# Nanobody variants against a carboxymuconolactone decarboxylase-like domain-containing protein

Target sequence: MNCQDIEKIGKIQSDRKTANEFYSKNSEVYRSFVSMERKTYSNGELEKRYKEMIAIGISIIINCESCLEWHIKEALRSGASEKQIIEAIEVGIEMGGGPATVSARFAMKVLKYYQQKA

Starting nanobody, numbered sequentially rather than by an antibody scheme: EVQLVESGGRLVRTGGSLRLSCAASGRTDDDFFFGWFRQAPGKEREVVAAILWWSGVTWHADFVKGRFTISRDNAKNTVYLQMNSLKPEDTAVYYCAAREYATLKPSKFDYWGQGTQVTVSS

All structures and outcomes here come from computation, not from laboratory measurement.

## CDR2 and the target's tyrosines

What does L52Y+W54D do, given that binder L52 rests on target Y113 and Y114, and binder W54 on target R77 and Y114? The variant ranks lower than the start and has no reliable placement. Crowding at 52 or a charge at 54 could be responsible.

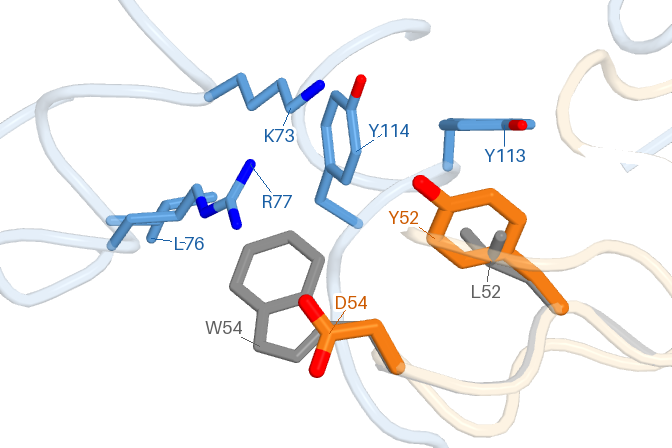
L52Y+W54D overlaid on the earlier pose, with old side chains gray, new ones orange, and target residues including R77, Y113 and Y114 blue. These views use one predicted model apiece and draw its polar contacts as dashes; some don't hold up in repeat predictions, and the text doesn't count them.

Binder V57 only grazes target K112, Y113 and Q115, so how does V57I fare? It is predicted to impair binding. The pose is uncertain, and contacts do not explain the cost of so small a change.

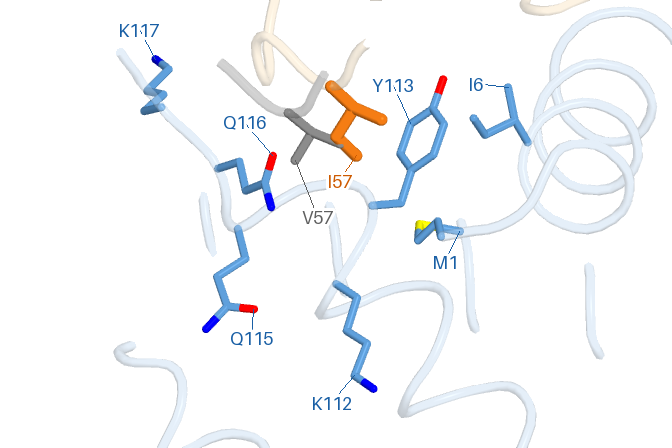
V57I near target K112, Y113 and Q115.

What happens when W54F offers target R77 and Y114 a smaller ring? The ranking is about the same. Phenylalanine keeps both contacts, apparently standing in for tryptophan, and the start remains the best design so far.

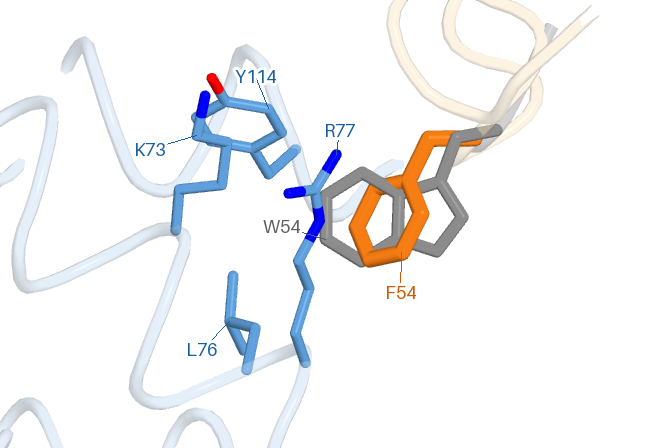
W54F beside target R77 and Y114.

And if W54S removes the ring from those same target residues? This variant comes out behind in the prediction, with no dependable pose. Serine may offer nothing to offset the lost packing.

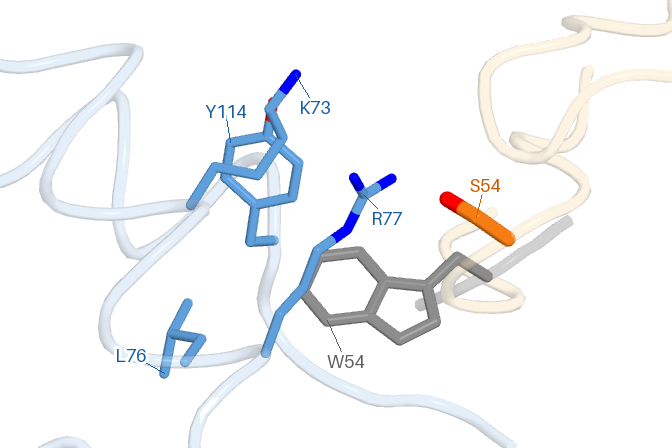
W54S beside target R77 and Y114.

## CDR3 and its neighboring loops

Binder Y101 lies against target Q13, S14 and K17. What follows from Y101F? The mutation is predicted to improve binding and is carried forward. F101 touches the same helical residues, suggesting that the ring does the work while the hydroxyl may be costly to shield from water.

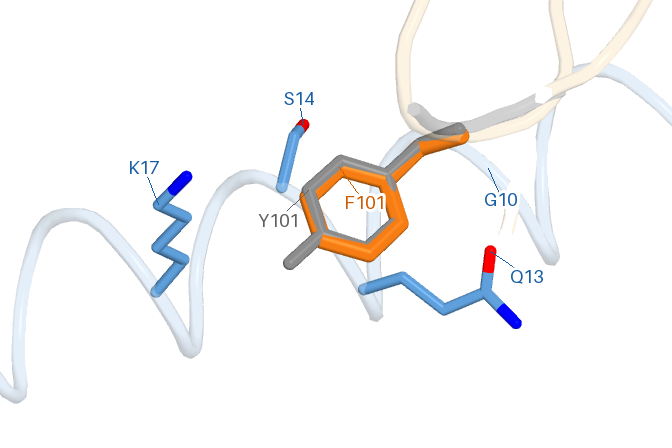
Y101F with target G10, Q13, S14 and K17.

How does L52M+F101Y compare, changing the leucine on target Y113 and Y114 and restoring the hydroxyl near Q13, S14 and K17? It ranks far lower than the best design so far and cannot be placed with confidence. The reversal probably contributes, but methionine's share is unknown.

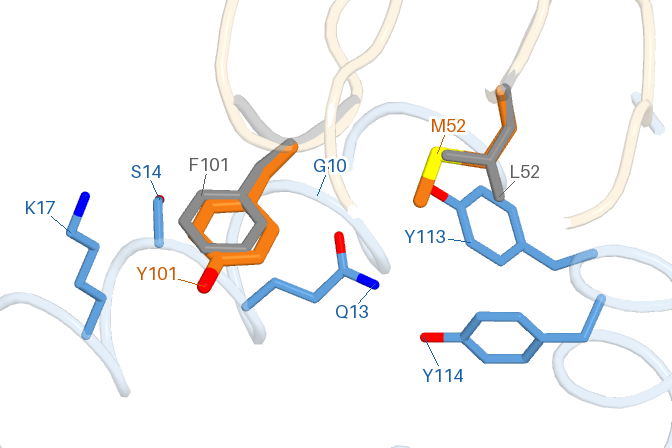
L52M+F101Y with target Q13, S14, K17, Y113 and Y114.

In CDR1, D31 forms salt bridges with target K73 and R77, while binder F33 brushes target I6. What does D31Q+F33R do? It underperforms badly in silico, leaving the pose unresolved. Removing an acid and adding a base plausibly suits this positively charged patch poorly.

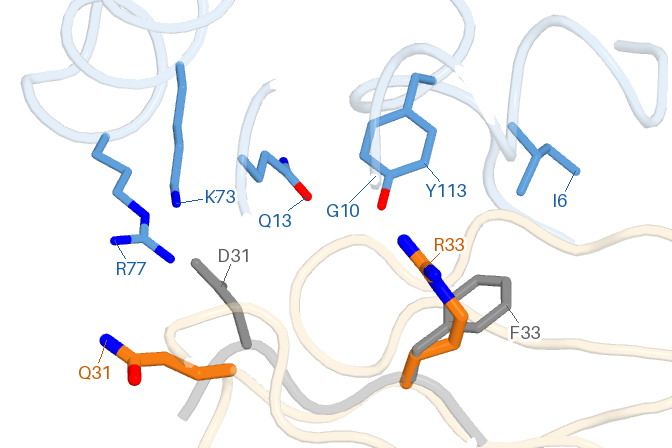
D31Q+F33R overlaid on the earlier pose, near target I6, K73 and R77.

What of W54G+R99N, which removes the ring on target R77 and Y114 and replaces an arginine with no steady target partner? The pair ranks higher, and both mutations are kept. The G54 backbone hydrogen-bonds to target Q116, which binder S55 now also touches. The backbone of binder A102 gains a hydrogen bond to target Q13, and binder K108 a salt bridge to target E7. Glycine's flexibility or the loss of arginine may let the loops resettle, but neither mutation can be credited alone.

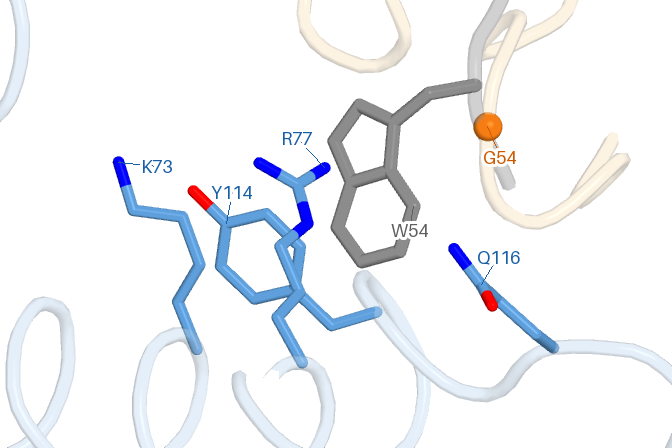
W54G with target R77, Y114 and Q116.

## Around target I6 and Y113

Binder F33 now sits against target I6 and Y113, and binder L52 against Y113 and Y114. How does F33L+L52I fare? It is predicted to diminish binding sharply, and no trustworthy pose emerges. Both replacements are hydrophobic, so shape probably matters at one or both sites.

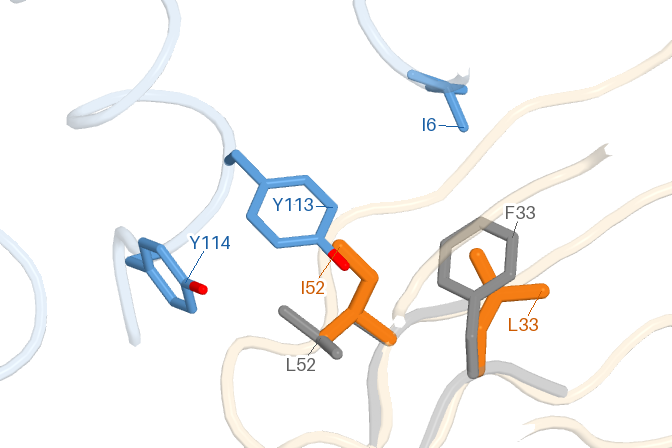
F33L+L52I overlaid on the earlier pose, with target I6, Y113 and Y114.

Binder D30 scarcely reaches target R77, while binder A102 touches target I6 and Y113 and bonds to Q13 through its backbone. What does D30Q+A102L bring? It comes out far behind in the prediction. Its contacts are uncertain, though leucine may overfill the space that alanine occupies.

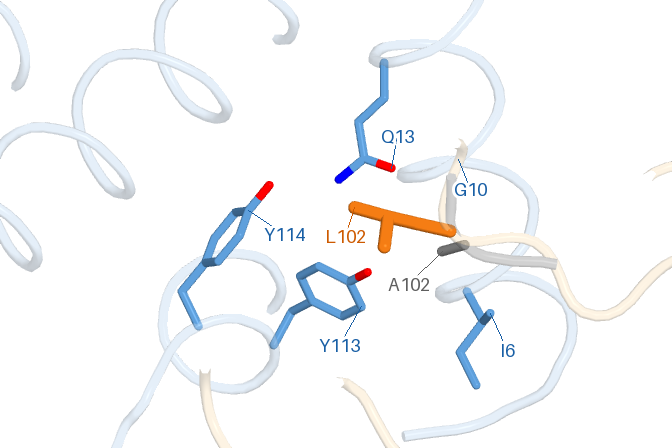
A102L overlaid on the earlier pose, near target I6, Q13 and Y113.

Binder V57 now leans on target Y113. What is the effect of V57F? It is predicted to boost binding greatly and joins the best design so far. F57 retains Y113 and also reaches target M1 and I6, so its broad ring likely spans a hydrophobic patch that valine cannot cover.

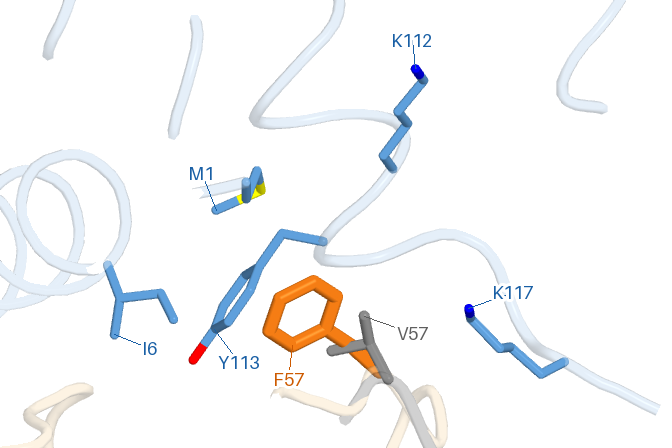
V57F with target M1, I6 and Y113.

How does F57L+W59L rank, replacing the ring on target M1, I6 and Y113 and the ring on target C3 and I6? It ranks far lower. Of those partners, L57 keeps only Y113 and L59 only I6. Binder A102 regains target Y113, but binder F33 loses it, and backbone hydrogen bonds to target Q116 and K117 disappear. The leucines together seem too small for this surface.

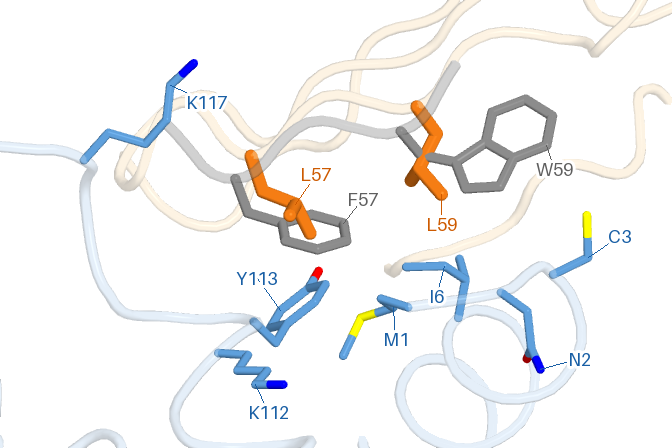
F57L+W59L with target M1, C3, I6 and Y113.

## The target's C-terminal tail and charged side chains

Binder S55 touches target Y114 and hydrogen-bonds to the backbone of Y113 and K117, while binder L52 rests on both tyrosines. What does L52M+S55Y do? It is predicted to impair binding severely. M52 keeps its partners and binder A102 gains target Y113, but Y55 retains only Y114. The lost hydrogen bonds are a likely cause, although methionine may contribute.

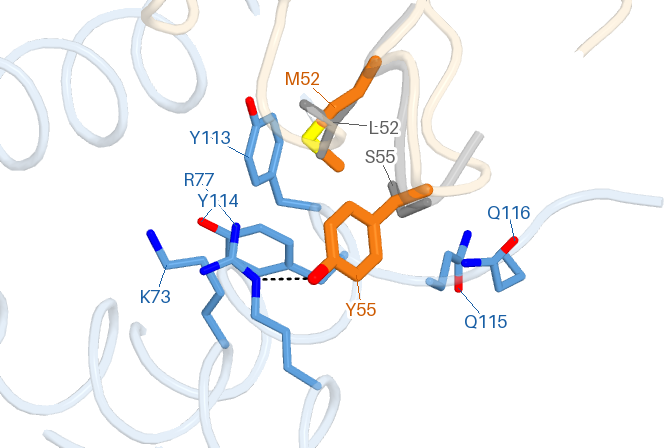
L52M+S55Y with target Y113, Y114, Q115 and Q116.

What happens with F57T+T103S, which alters the ring on target M1, I6 and Y113 and a hydrogen-bond partner of target E7? It underperforms by a wide margin in silico. S103 still bonds to E7, and T57 touches Y113 and bonds to the target backbone at Y113 and Q115. Binder A102 gains Y113, but binder W59 loses target C3 and binder K108 its salt bridge. The new polar contacts apparently cannot replace the lost hydrophobic coverage.

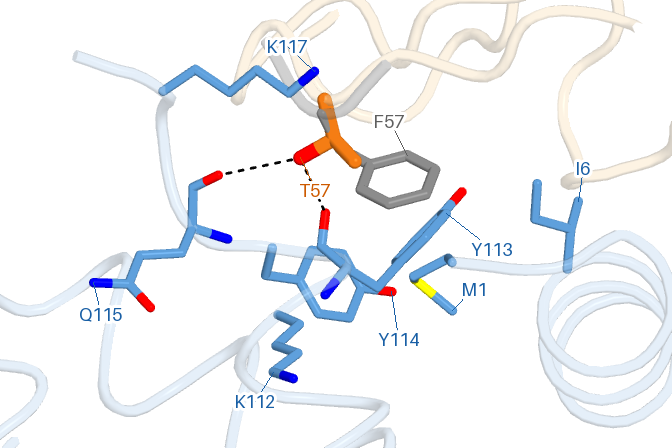
F57T with target M1, I6, Y113 and Q115.

Binder G56 makes only glancing contact with target K117. How does G56W fare? It comes out about level and is not kept. W56 lies along target Q115 through A118 and hydrogen-bonds to Q115 and Q116. Binder S55 gains a bond to Q115 and binder A102 touches target Y113, but the backbone bonds from binder G54 and S55 to Q116 and K117 vanish. Gains and losses may simply cancel.

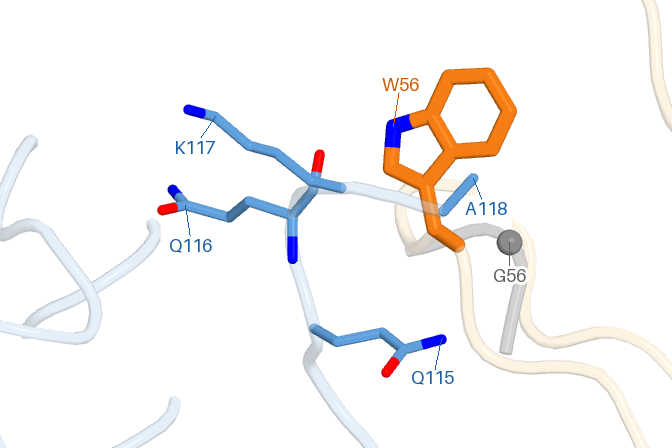
G56W with target Q115, Q116, K117 and A118.

Binder D31 and E100 form salt bridges with target R77 and K17, respectively. What follows from D31I+E100D? Predicted binding diminishes greatly, and the pose is unreliable. Isoleucine cannot pair with arginine, and the shorter aspartate may fall short of the lysine, so either could be responsible.

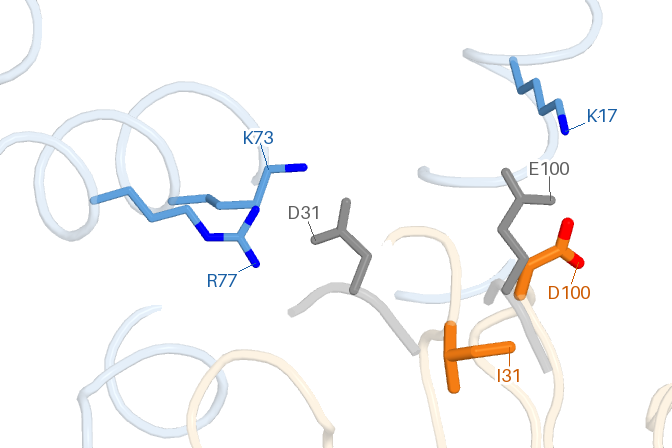
D31I+E100D overlaid on the earlier pose, with target K17, K73 and R77.

What does S55L+K105Y do, replacing the serine bonded to target Y113 and K117 and the lysine lying against target E7? It ranks far lower, with no clear placement. Losing the serine hydroxyl, or a positive charge beside E7, could explain the drop.

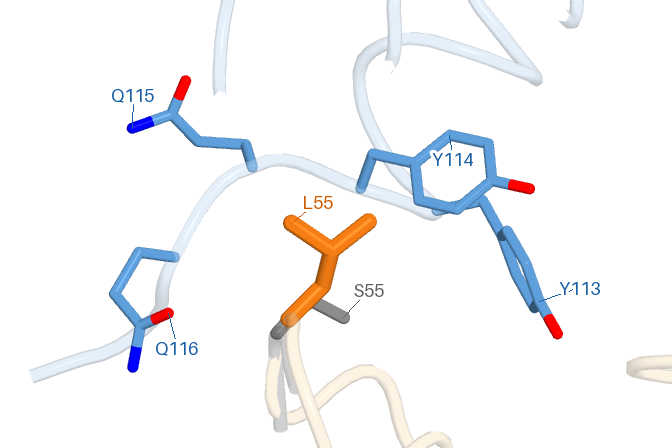
S55L overlaid on the earlier pose, with target Y113, Y114, Q115 and Q116.

## The whole interface

The best design overall carries W54G+V57F+R99N+Y101F and ranks far higher than the start, with a confidently predicted interface.

Its sequence: EVQLVESGGRLVRTGGSLRLSCAASGRTDDDFFFGWFRQAPGKEREVVAAILWGSGFTWHADFVKGRFTISRDNAKNTVYLQMNSLKPEDTAVYYCAANEFATLKPSKFDYWGQGTQVTVSS

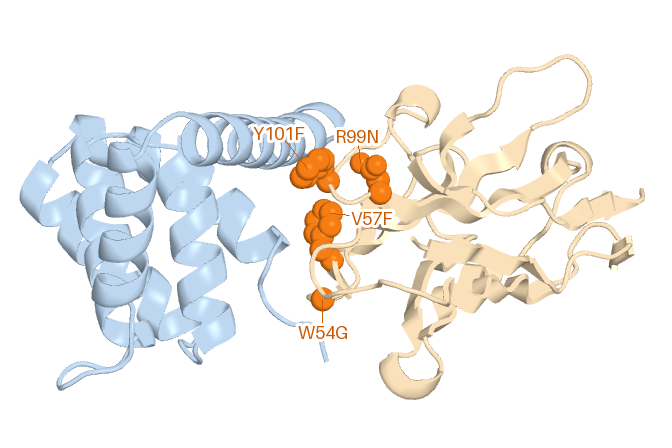
The final complex, with the target pale blue, the binder pale orange, and side chains that differ from the start as orange spheres.

The predictions favor aromatic coverage of target M1, C3, I6 and Y113 by binder F33, F57 and W59, with binder L52 against the target's tyrosines and binder F101 along target Q13, S14 and K17. The phenylalanines at 57 and 101 have the clearest support, since each comes from a single mutation.

Evidence from paired mutations is less direct. It favors small binder residues where backbone hydrogen bonds form: G54 (introduced with N99) and S55 at the target's tail, and A102 at target Q13. It also favors keeping binder D31 and E100 opposite target R77 and K17. In the modelled complex, binder T103, the L104 backbone, K105 and K108 all engage target E7.

The predictions disfavor combinations that shrink the binder's rings at 33, 57 or 59, replace L52, add bulk at 55 or 102, or remove the acid at 31. Extra contacts alone, as with W56, need not improve predicted binding when they displace existing ones.